Designing a minibinder for a stress-response A/B barrel protein

The target is a stress-response A/B barrel domain-containing protein from Lentisphaera.

Target sequence: MKKLLFLCVVLLFVSCQSNRQPDPRIVHVVLTWLNEPTNEKHRNMVIKASEEFLKIPGVLDVGVGIPLMSDRDIVDDSFDVGIFLTFKTEEDLQAYIDHPDHQATVKLILKPLVKKIKVYDIVDL

Starting binder sequence: DEEIRAALEDFRRAARKAKSREALEAIAEKVMPILMEDPDLDDEDIDEFFEYFSRGMARIASLN

In silico complex, binder last:
Amino acid sequence: MKKLLFLCVVLLFVSCQSNRQPDPRIVHVVLTWLNEPTNEKHRNMVIKASEEFLKIPGVLDVGVGIPLMSDRDIVDDSFDVGIFLTFKTEEDLQAYIDHPDHQATVKLILKPLVKKIKVYDIVDL
Amino acid sequence: DEEIRAALEDFRRAARKAKSREALEAIAEKVMPILMEDPDLDDEDIDEFFEYFSRGMARIASLN
Repeated sequence: MKKLLFLCVVLLFVSCQSNRQPDPRIVHVVLTWLNEPTNEKHRNMVIKASEEFLKIPGVLDVGVGIPLMSDRDIVDDSFDVGIFLTFKTEEDLQAYIDHPDHQATVKLILKPLVKKIKVYDIVDL
Repeated sequence: DEEIRAALEDFRRAARKAKSREALEAIAEKVMPILMEDPDLDDEDIDEFFEYFSRGMARIASLN
């Protein structure tokens, strides 16, 4: 009786440990330069649009923000909004790129507000 | 202020009725300049726009 109860408690603890997100393997980094860099409303639109990408299937995480300004010459802090997305696989990244919600956001919101984009895709080994 | 409210209400109504992604995008394309050009636009207005847009896109996806 006591040994059976102990086993059930141990199994419950093991179940609680499985609460982790999958490890990402792909980091998709997007640096954007606004048409009007001093327009905070445009910046906020780009930020809010980017946060919506979390709703697209296969997107594990979205981070979006502004450059951390630096005196170091090797730091490129010239962009206006930086975005990163993480994916488990390259196939998930491709599905995101092809997703209608992503394409609509790019066409309607990013394209009118952003003059330049730079993209880096990184495989986390 | 009154211009933003009218634009967002018109967008809410039209986005609920749109039956294709292209129709919703066309409506959003008309609303965006009105919002972008108004000095009274605030964060709550922006959140409201994205709520209507994303709900419209999700509803349209469920039709297909």

All structures and outcomes here are computed predictions, and none has been tested at the bench.

1. Once Val31Ala and Leu41Ala are introduced, the binder is predicted to be neither tighter nor weaker, so the starting design remains the current lead. Position 31 has no lasting target contact either way. In the binder's loop, Ala41 gives up most of Leu41's packing against target Lys41, but binder Leu35, Asp38 and Ile46 pick up contacts with that lysine, which may compensate.

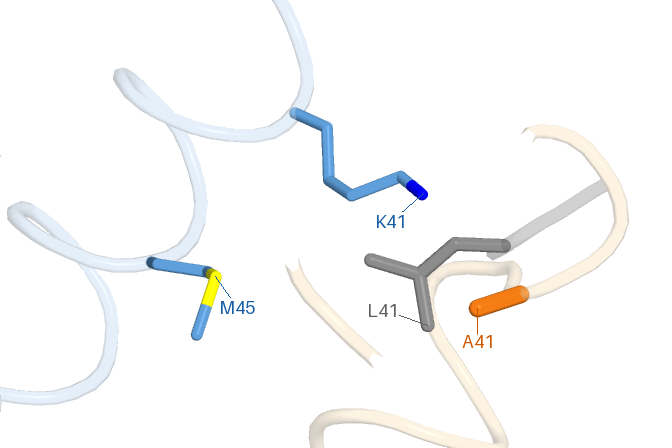
Leu41Ala beside target Lys41 and Met45, with the old side chain gray, the new one orange and target residues blue. Throughout, dashed lines are the polar contacts of just the one model drawn; only those that persist from model to model count as bonds in the text.

2. Set against the current lead, the Asp38Gln design is indistinguishable in predicted binding and is dropped. This loop position goes from grazing target Lys41 to making a backbone hydrogen bond with it. Binder Met32 and Met36 meanwhile trade some contacts for others, apparently with no net benefit.

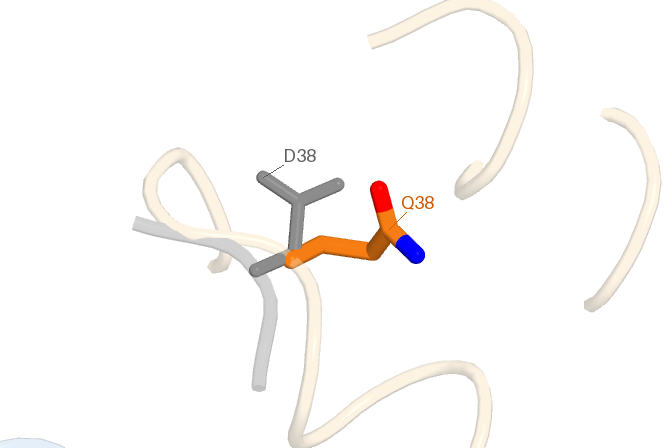
Asp38Gln, with no target residue near enough to be drawn.

3. After Met36Ile, predicted affinity is much higher, and this design becomes the current lead. Like methionine, the isoleucine in helix 2 rests against target His42, Met45 and Leu113, and it adds a backbone hydrogen bond to His42. Binder Asp43 gains a salt bridge to target Lys41, and binder Phe53 reaches target Ile109. A shorter, less flexible hydrophobic side chain may seat this end of the helix better.

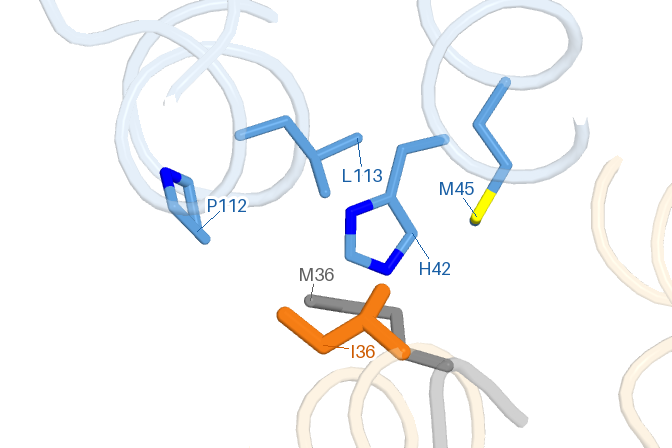
Met36Ile with target His42, Met45, Pro112 and Leu113.

4. A quick look at Ala6Glu suggests no change in predicted binding, and the swap is not kept. Neither residue makes a lasting target contact from this spot in helix 1, so the added charge probably has nothing to act on.

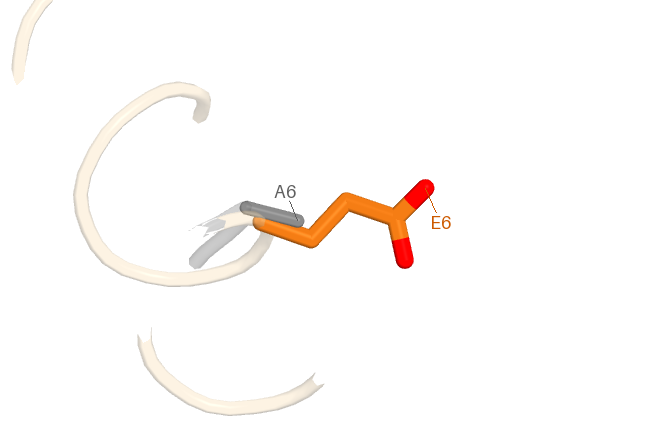
Ala6Glu, with no target residue within drawing range.

5. With Leu41Glu and Ile46Asp, modelled binding comes out far weaker than for the current lead, which stays. Glu41 stops packing against target Lys41 and puts its negative charge near target Glu40. In helix 3, Ile46 lies against target Lys41, Asn44 and Met45; Asp46 keeps the Met45 contact and forms a salt bridge to Lys41, while binder Asp43 loses its own. Charge repulsion and lost hydrophobic cover could both contribute.

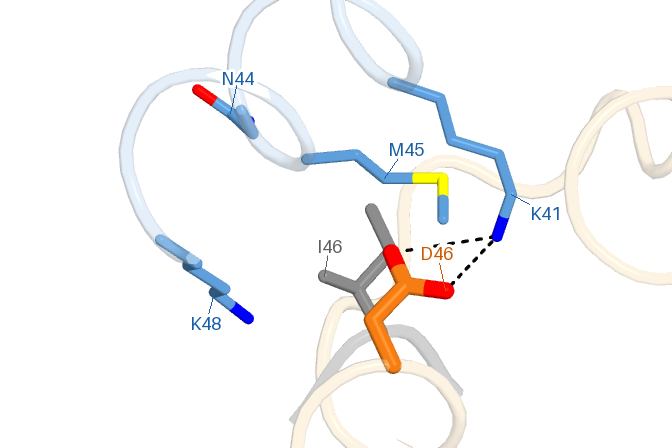
Ile46Asp with target Lys41, Asn44, Met45 and Lys48.

6. Once Met32Phe and Ile46Gln are introduced, the binder is predicted to be much weaker, and both are discarded. In helix 2, Phe32 keeps methionine's contacts with target Met45 and Ile109 and adds Leu108, Pro112 and Leu113. Polar Gln46 shifts from target Lys41 and Asn44 toward Lys48, and the salt bridges from binder Arg21 to target Asp101 and binder Asp43 to target Lys41 disappear. Either swap could be responsible, but touching more residues evidently does not guarantee a better fit.

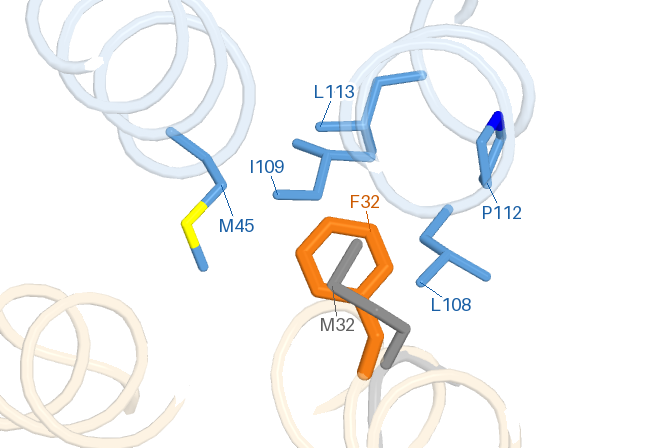
Met32Phe with target Met45, Leu108, Ile109, Pro112 and Leu113.

7. The Ala28Gln and Ser54Trp design is far inferior to the current lead in predicted binding and is set aside. Gln28 in helix 2 packs against target Leu108, which alanine only brushes. In helix 3, Trp54 replaces serine's hydrogen bonds to target Glu52 and Lys55 with packing on Glu52 and Thr105. The bridge from binder Asp43 to target Lys41 also breaks, so the added bulk may be displacing the binder.

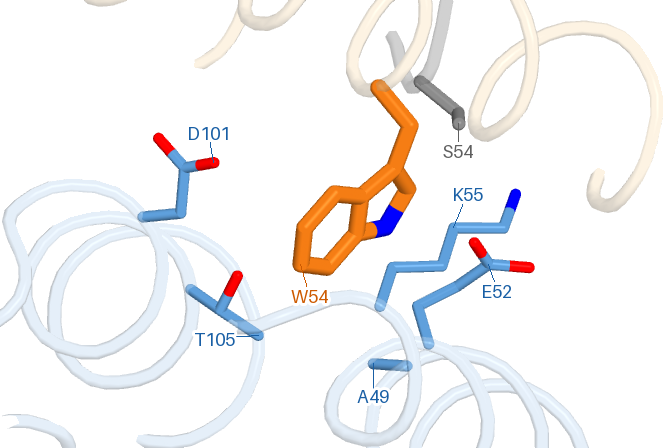
Ser54Trp with target Ala49, Glu52, Lys55, Asp101 and Thr105.

8. After Glu29Lys and Pro33Gln, predicted affinity is higher, and both helix 2 swaps enter the current lead. Lys29 leans on target Leu108 just as glutamate does, and position 33 stays out of steady contact. Nearby, binder Glu25 gains a salt bridge to target Lys107, and binder Met32 reaches target Leu113. Removing a proline may regularize the helix, or the charge reversal may help Glu25; this design cannot separate the two.

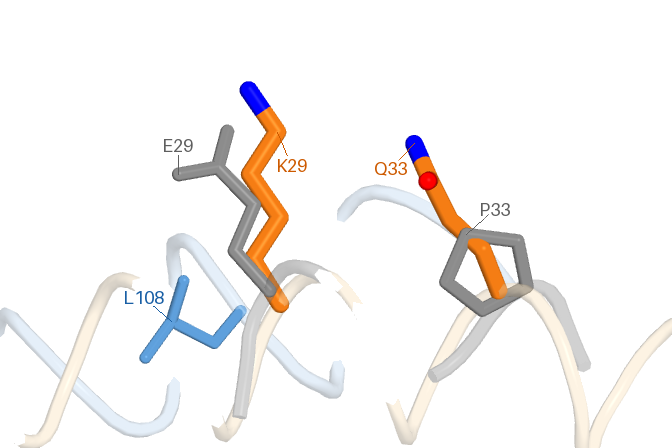
Glu29Lys and Pro33Gln, with target Leu108.

9. A quick look at Phe50Gly shows a large predicted loss of binding, so phenylalanine stays. Its ring in helix 3 covers target Met45, Lys48, Ala49 and Ile109, whereas glycine holds none of them. Binder Phe53 also loses target Thr105 and Ile109. This lone swap suggests that Phe50 is a hydrophobic anchor, though glycine may also loosen the helix.

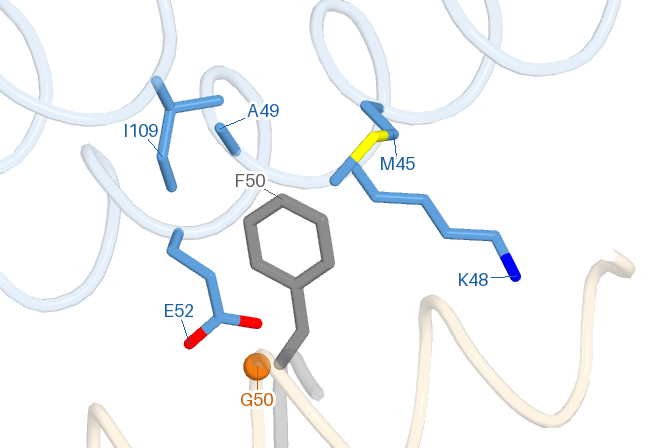
Phe50Gly with target Met45, Lys48, Ala49, Glu52 and Ile109.

10. With Asp42Pro, modelled binding comes out far weaker, and the current lead is unchanged. Both residues merely graze target Lys41, so their own contacts do not explain the drop. Proline may distort the loop leading into helix 3, which would fit binder Ile46 shifting from target Lys41 to Lys48.

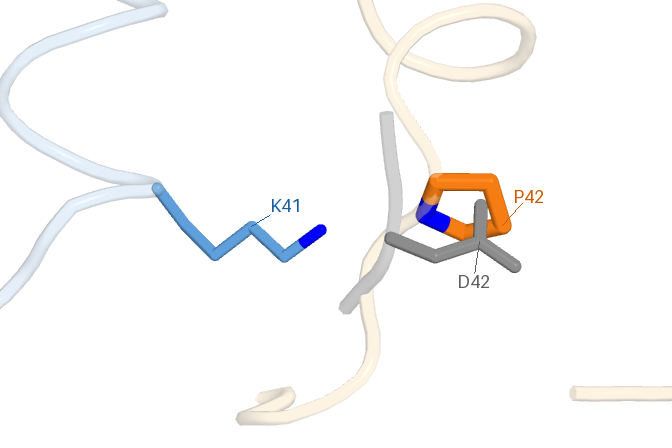
Asp42Pro beside target Lys41.

11. Once Leu41Ile and Asp47Glu are introduced, the binder is predicted to be much weaker, and neither is kept. Ile41 still packs on target Lys41 and adds a backbone hydrogen bond, while Glu47 in helix 3 keeps the salt bridge to target Lys48 and adds packing. These local contacts do not account for the result. The cost may lie elsewhere, as binder Asp43 loses its bridge to target Lys41 and binder Phe53 leaves target Thr105.

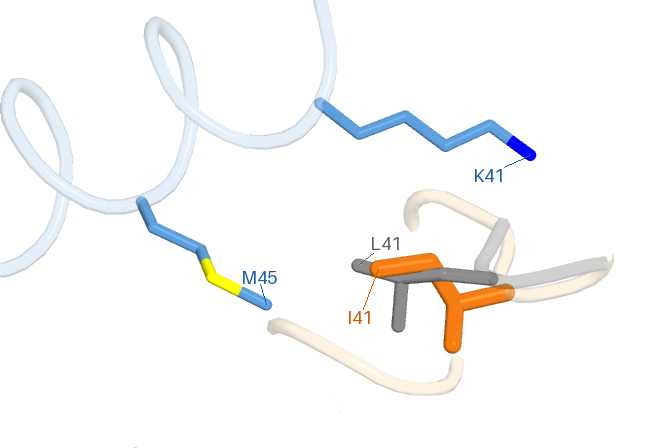
Leu41Ile with target Lys41 and Met45.

12. Set against the current lead, the Ile46Ala and Ser54Asn design is far inferior in predicted binding and is dropped. Ala46 holds target Met45 but no longer reaches Lys41 or Asn44. Asn54, although polar, fails to reproduce serine's hydrogen bonds to target Glu52 and Lys55. Binder Phe53 also loses target Thr105 and Ile109, suggesting a looser grip along helix 3.

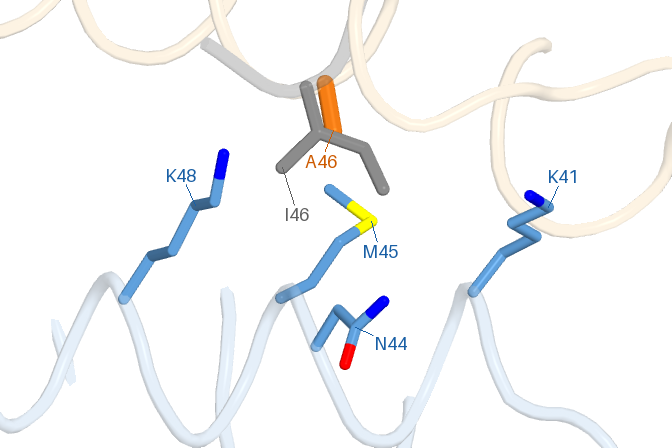
Ile46Ala with target Lys41, Asn44, Met45 and Lys48.

13. After Phe49Tyr and Phe50Asp, predicted affinity is much lower, and the current lead stands. Both original rings pack against target Ile109, with Phe50 also covering Met45, Lys48 and Ala49. The new design cannot be placed reliably on the target, so its contacts are unknown. A charge on this largely nonpolar patch is a plausible cause, though tyrosine may contribute.

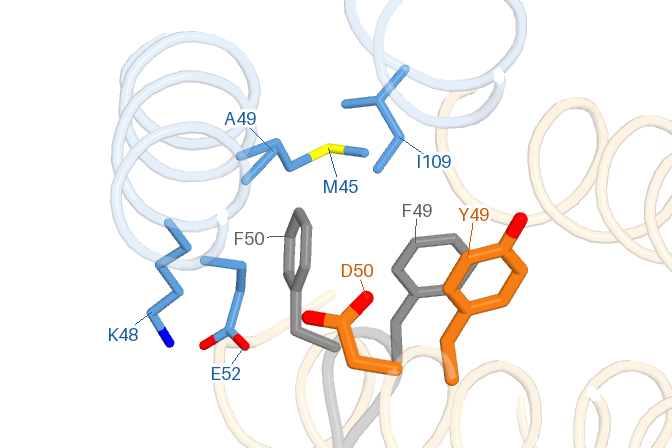
Phe50Asp and Phe49Tyr with target Met45, Lys48, Ala49, Glu52 and Ile109.

14. A quick look at Glu25Gln and Asp47Glu shows weaker predicted binding, and both are left behind. Gln25 in helix 2 still packs on target Ala104 and Leu108 but, being neutral, cannot form the salt bridge to Lys107. Glu47 keeps its charge yet scarcely reaches target Lys48 this time. Either lost bridge could explain the decline.

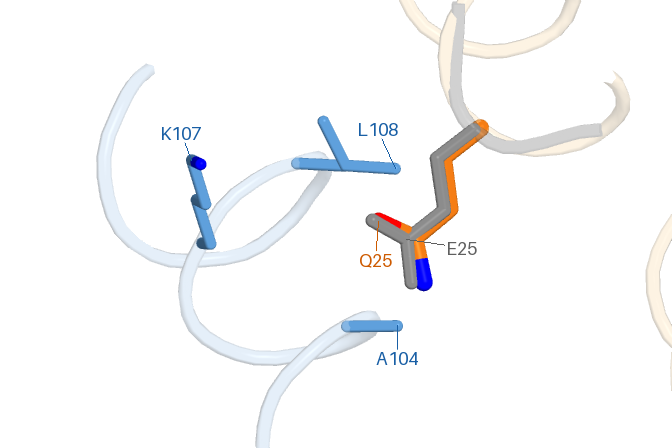
Glu25Gln with target Ala104, Lys107 and Leu108.

15. With Ile46Trp and Phe49His, modelled binding comes out far weaker than for the current lead, which is retained. Trp46 packs on target Lys41 and Met45 but misses Asn44, and the more polar His49 loses phenylalanine's contact with target Ile109. At the far end of the interface, binder Arg21 parts from target Pro100 and Asp101, suggesting that the whole binder shifts.

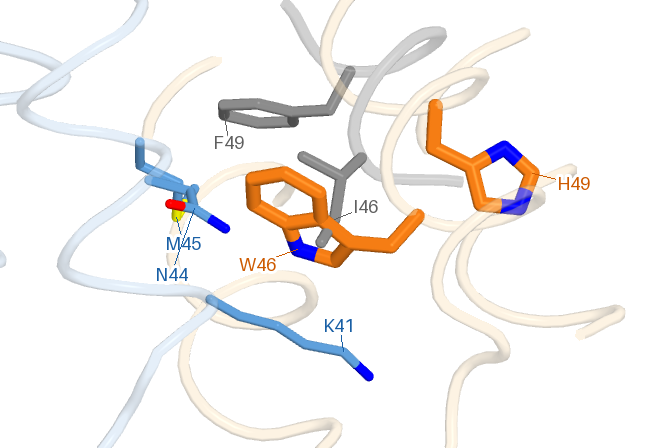
Ile46Trp and Phe49His with target Lys41, Asn44 and Met45, the old binder laid onto the new pose.

16. Once Glu37Pro and Met57Phe are introduced, the binder is predicted to be tighter, and this design becomes the current lead. Loop position 37 has no lasting target contact before or after. In helix 3, Met57 lies against target Asp101, whereas Phe57 rests on Ala104, a more natural partner for a nonpolar side chain. Binder Phe50 also gains target Glu52. The benefit could come from the ring, a stiffer loop or both.

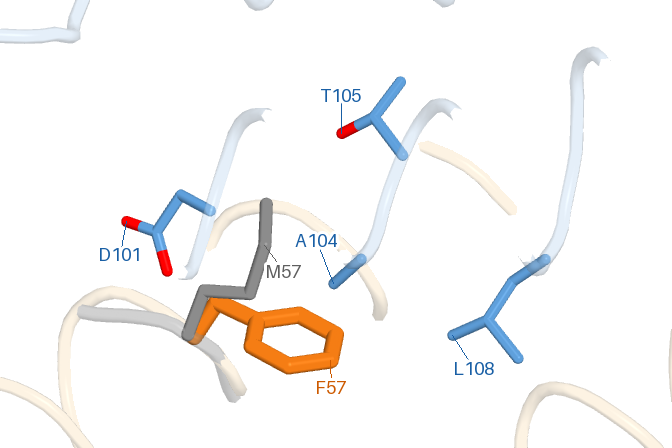
Met57Phe with target Asp101, Ala104, Thr105 and Leu108.

17. The Asp42Trp and Ser54Tyr design is far inferior to the current lead in predicted binding and is discarded. Beforehand, Asp42 grazes target Lys41 and Ser54 hydrogen-bonds to target Lys55. Afterward, no trustworthy arrangement of the complex emerges. Both swaps put large rings in place of small polar groups, so crowding or a disturbed loop is possible.

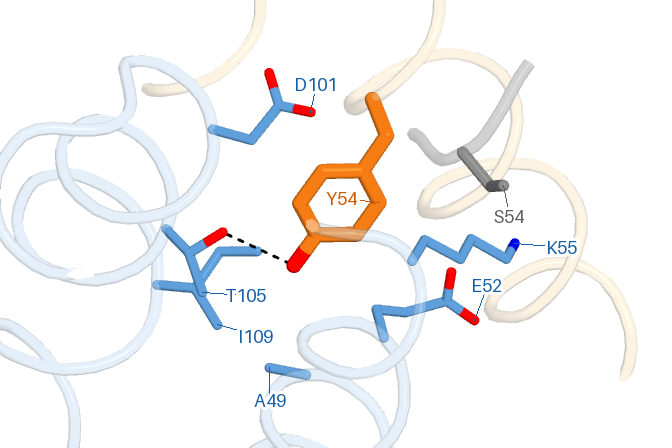
Ser54Tyr with target Ala49, Glu52, Lys55, Asp101, Thr105 and Ile109.

The best overall is design 16, carrying Glu29Lys, Pro33Gln, Met36Ile, Glu37Pro and Met57Phe. It is predicted to bind far better than the starting design, and its interface is modelled with confidence.

Final binder sequence: DEEIRAALEDFRRAARKAKSREALEAIAKKVMQILIPDPDLDDEDIDEFFEYFSRGFARIASLN

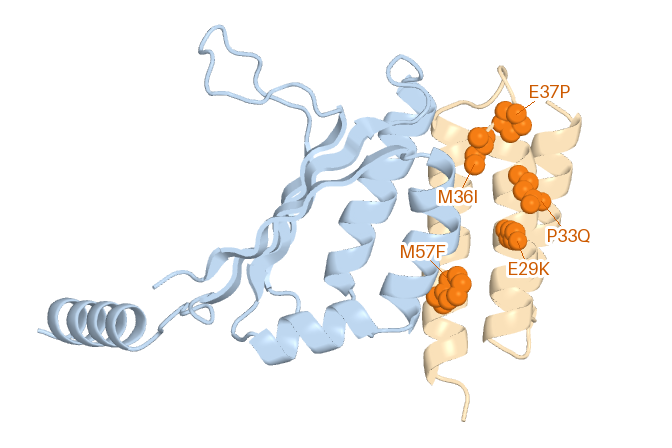
The final complex, with the target pale blue, the binder pale orange and side chains that differ from the start as orange spheres.

The predictions favor a binder that covers the target's helical patch around Met45, Ala49, Ile109 and Leu113 with well-fitted hydrophobic side chains. The clearest evidence, from single swaps, is for isoleucine at binder position 36 and phenylalanine at 50. Binder Met32, Ile46, Phe49, Phe53 and Phe57 complete that surface. Every design replacing Ile46 fares much worse, though always alongside another swap.

Around this core, the predictions favor complementary charges: binder Arg21 with target Asp101, and binder Glu25, Asp43 and Asp47 with target Lys107, Lys41 and Lys48, respectively. They also favor a small hydrogen-bonding serine at binder position 54, facing target Lys55, although its replacements are likewise never tested alone.

The binder changes to avoid are removing the ring at 50 and putting proline at 42. Paired swaps also caution against polar residues at 46, 49 or 50, bulky rings at 46 or 54, glutamate at 47, and a negative charge at 41 near target Glu40.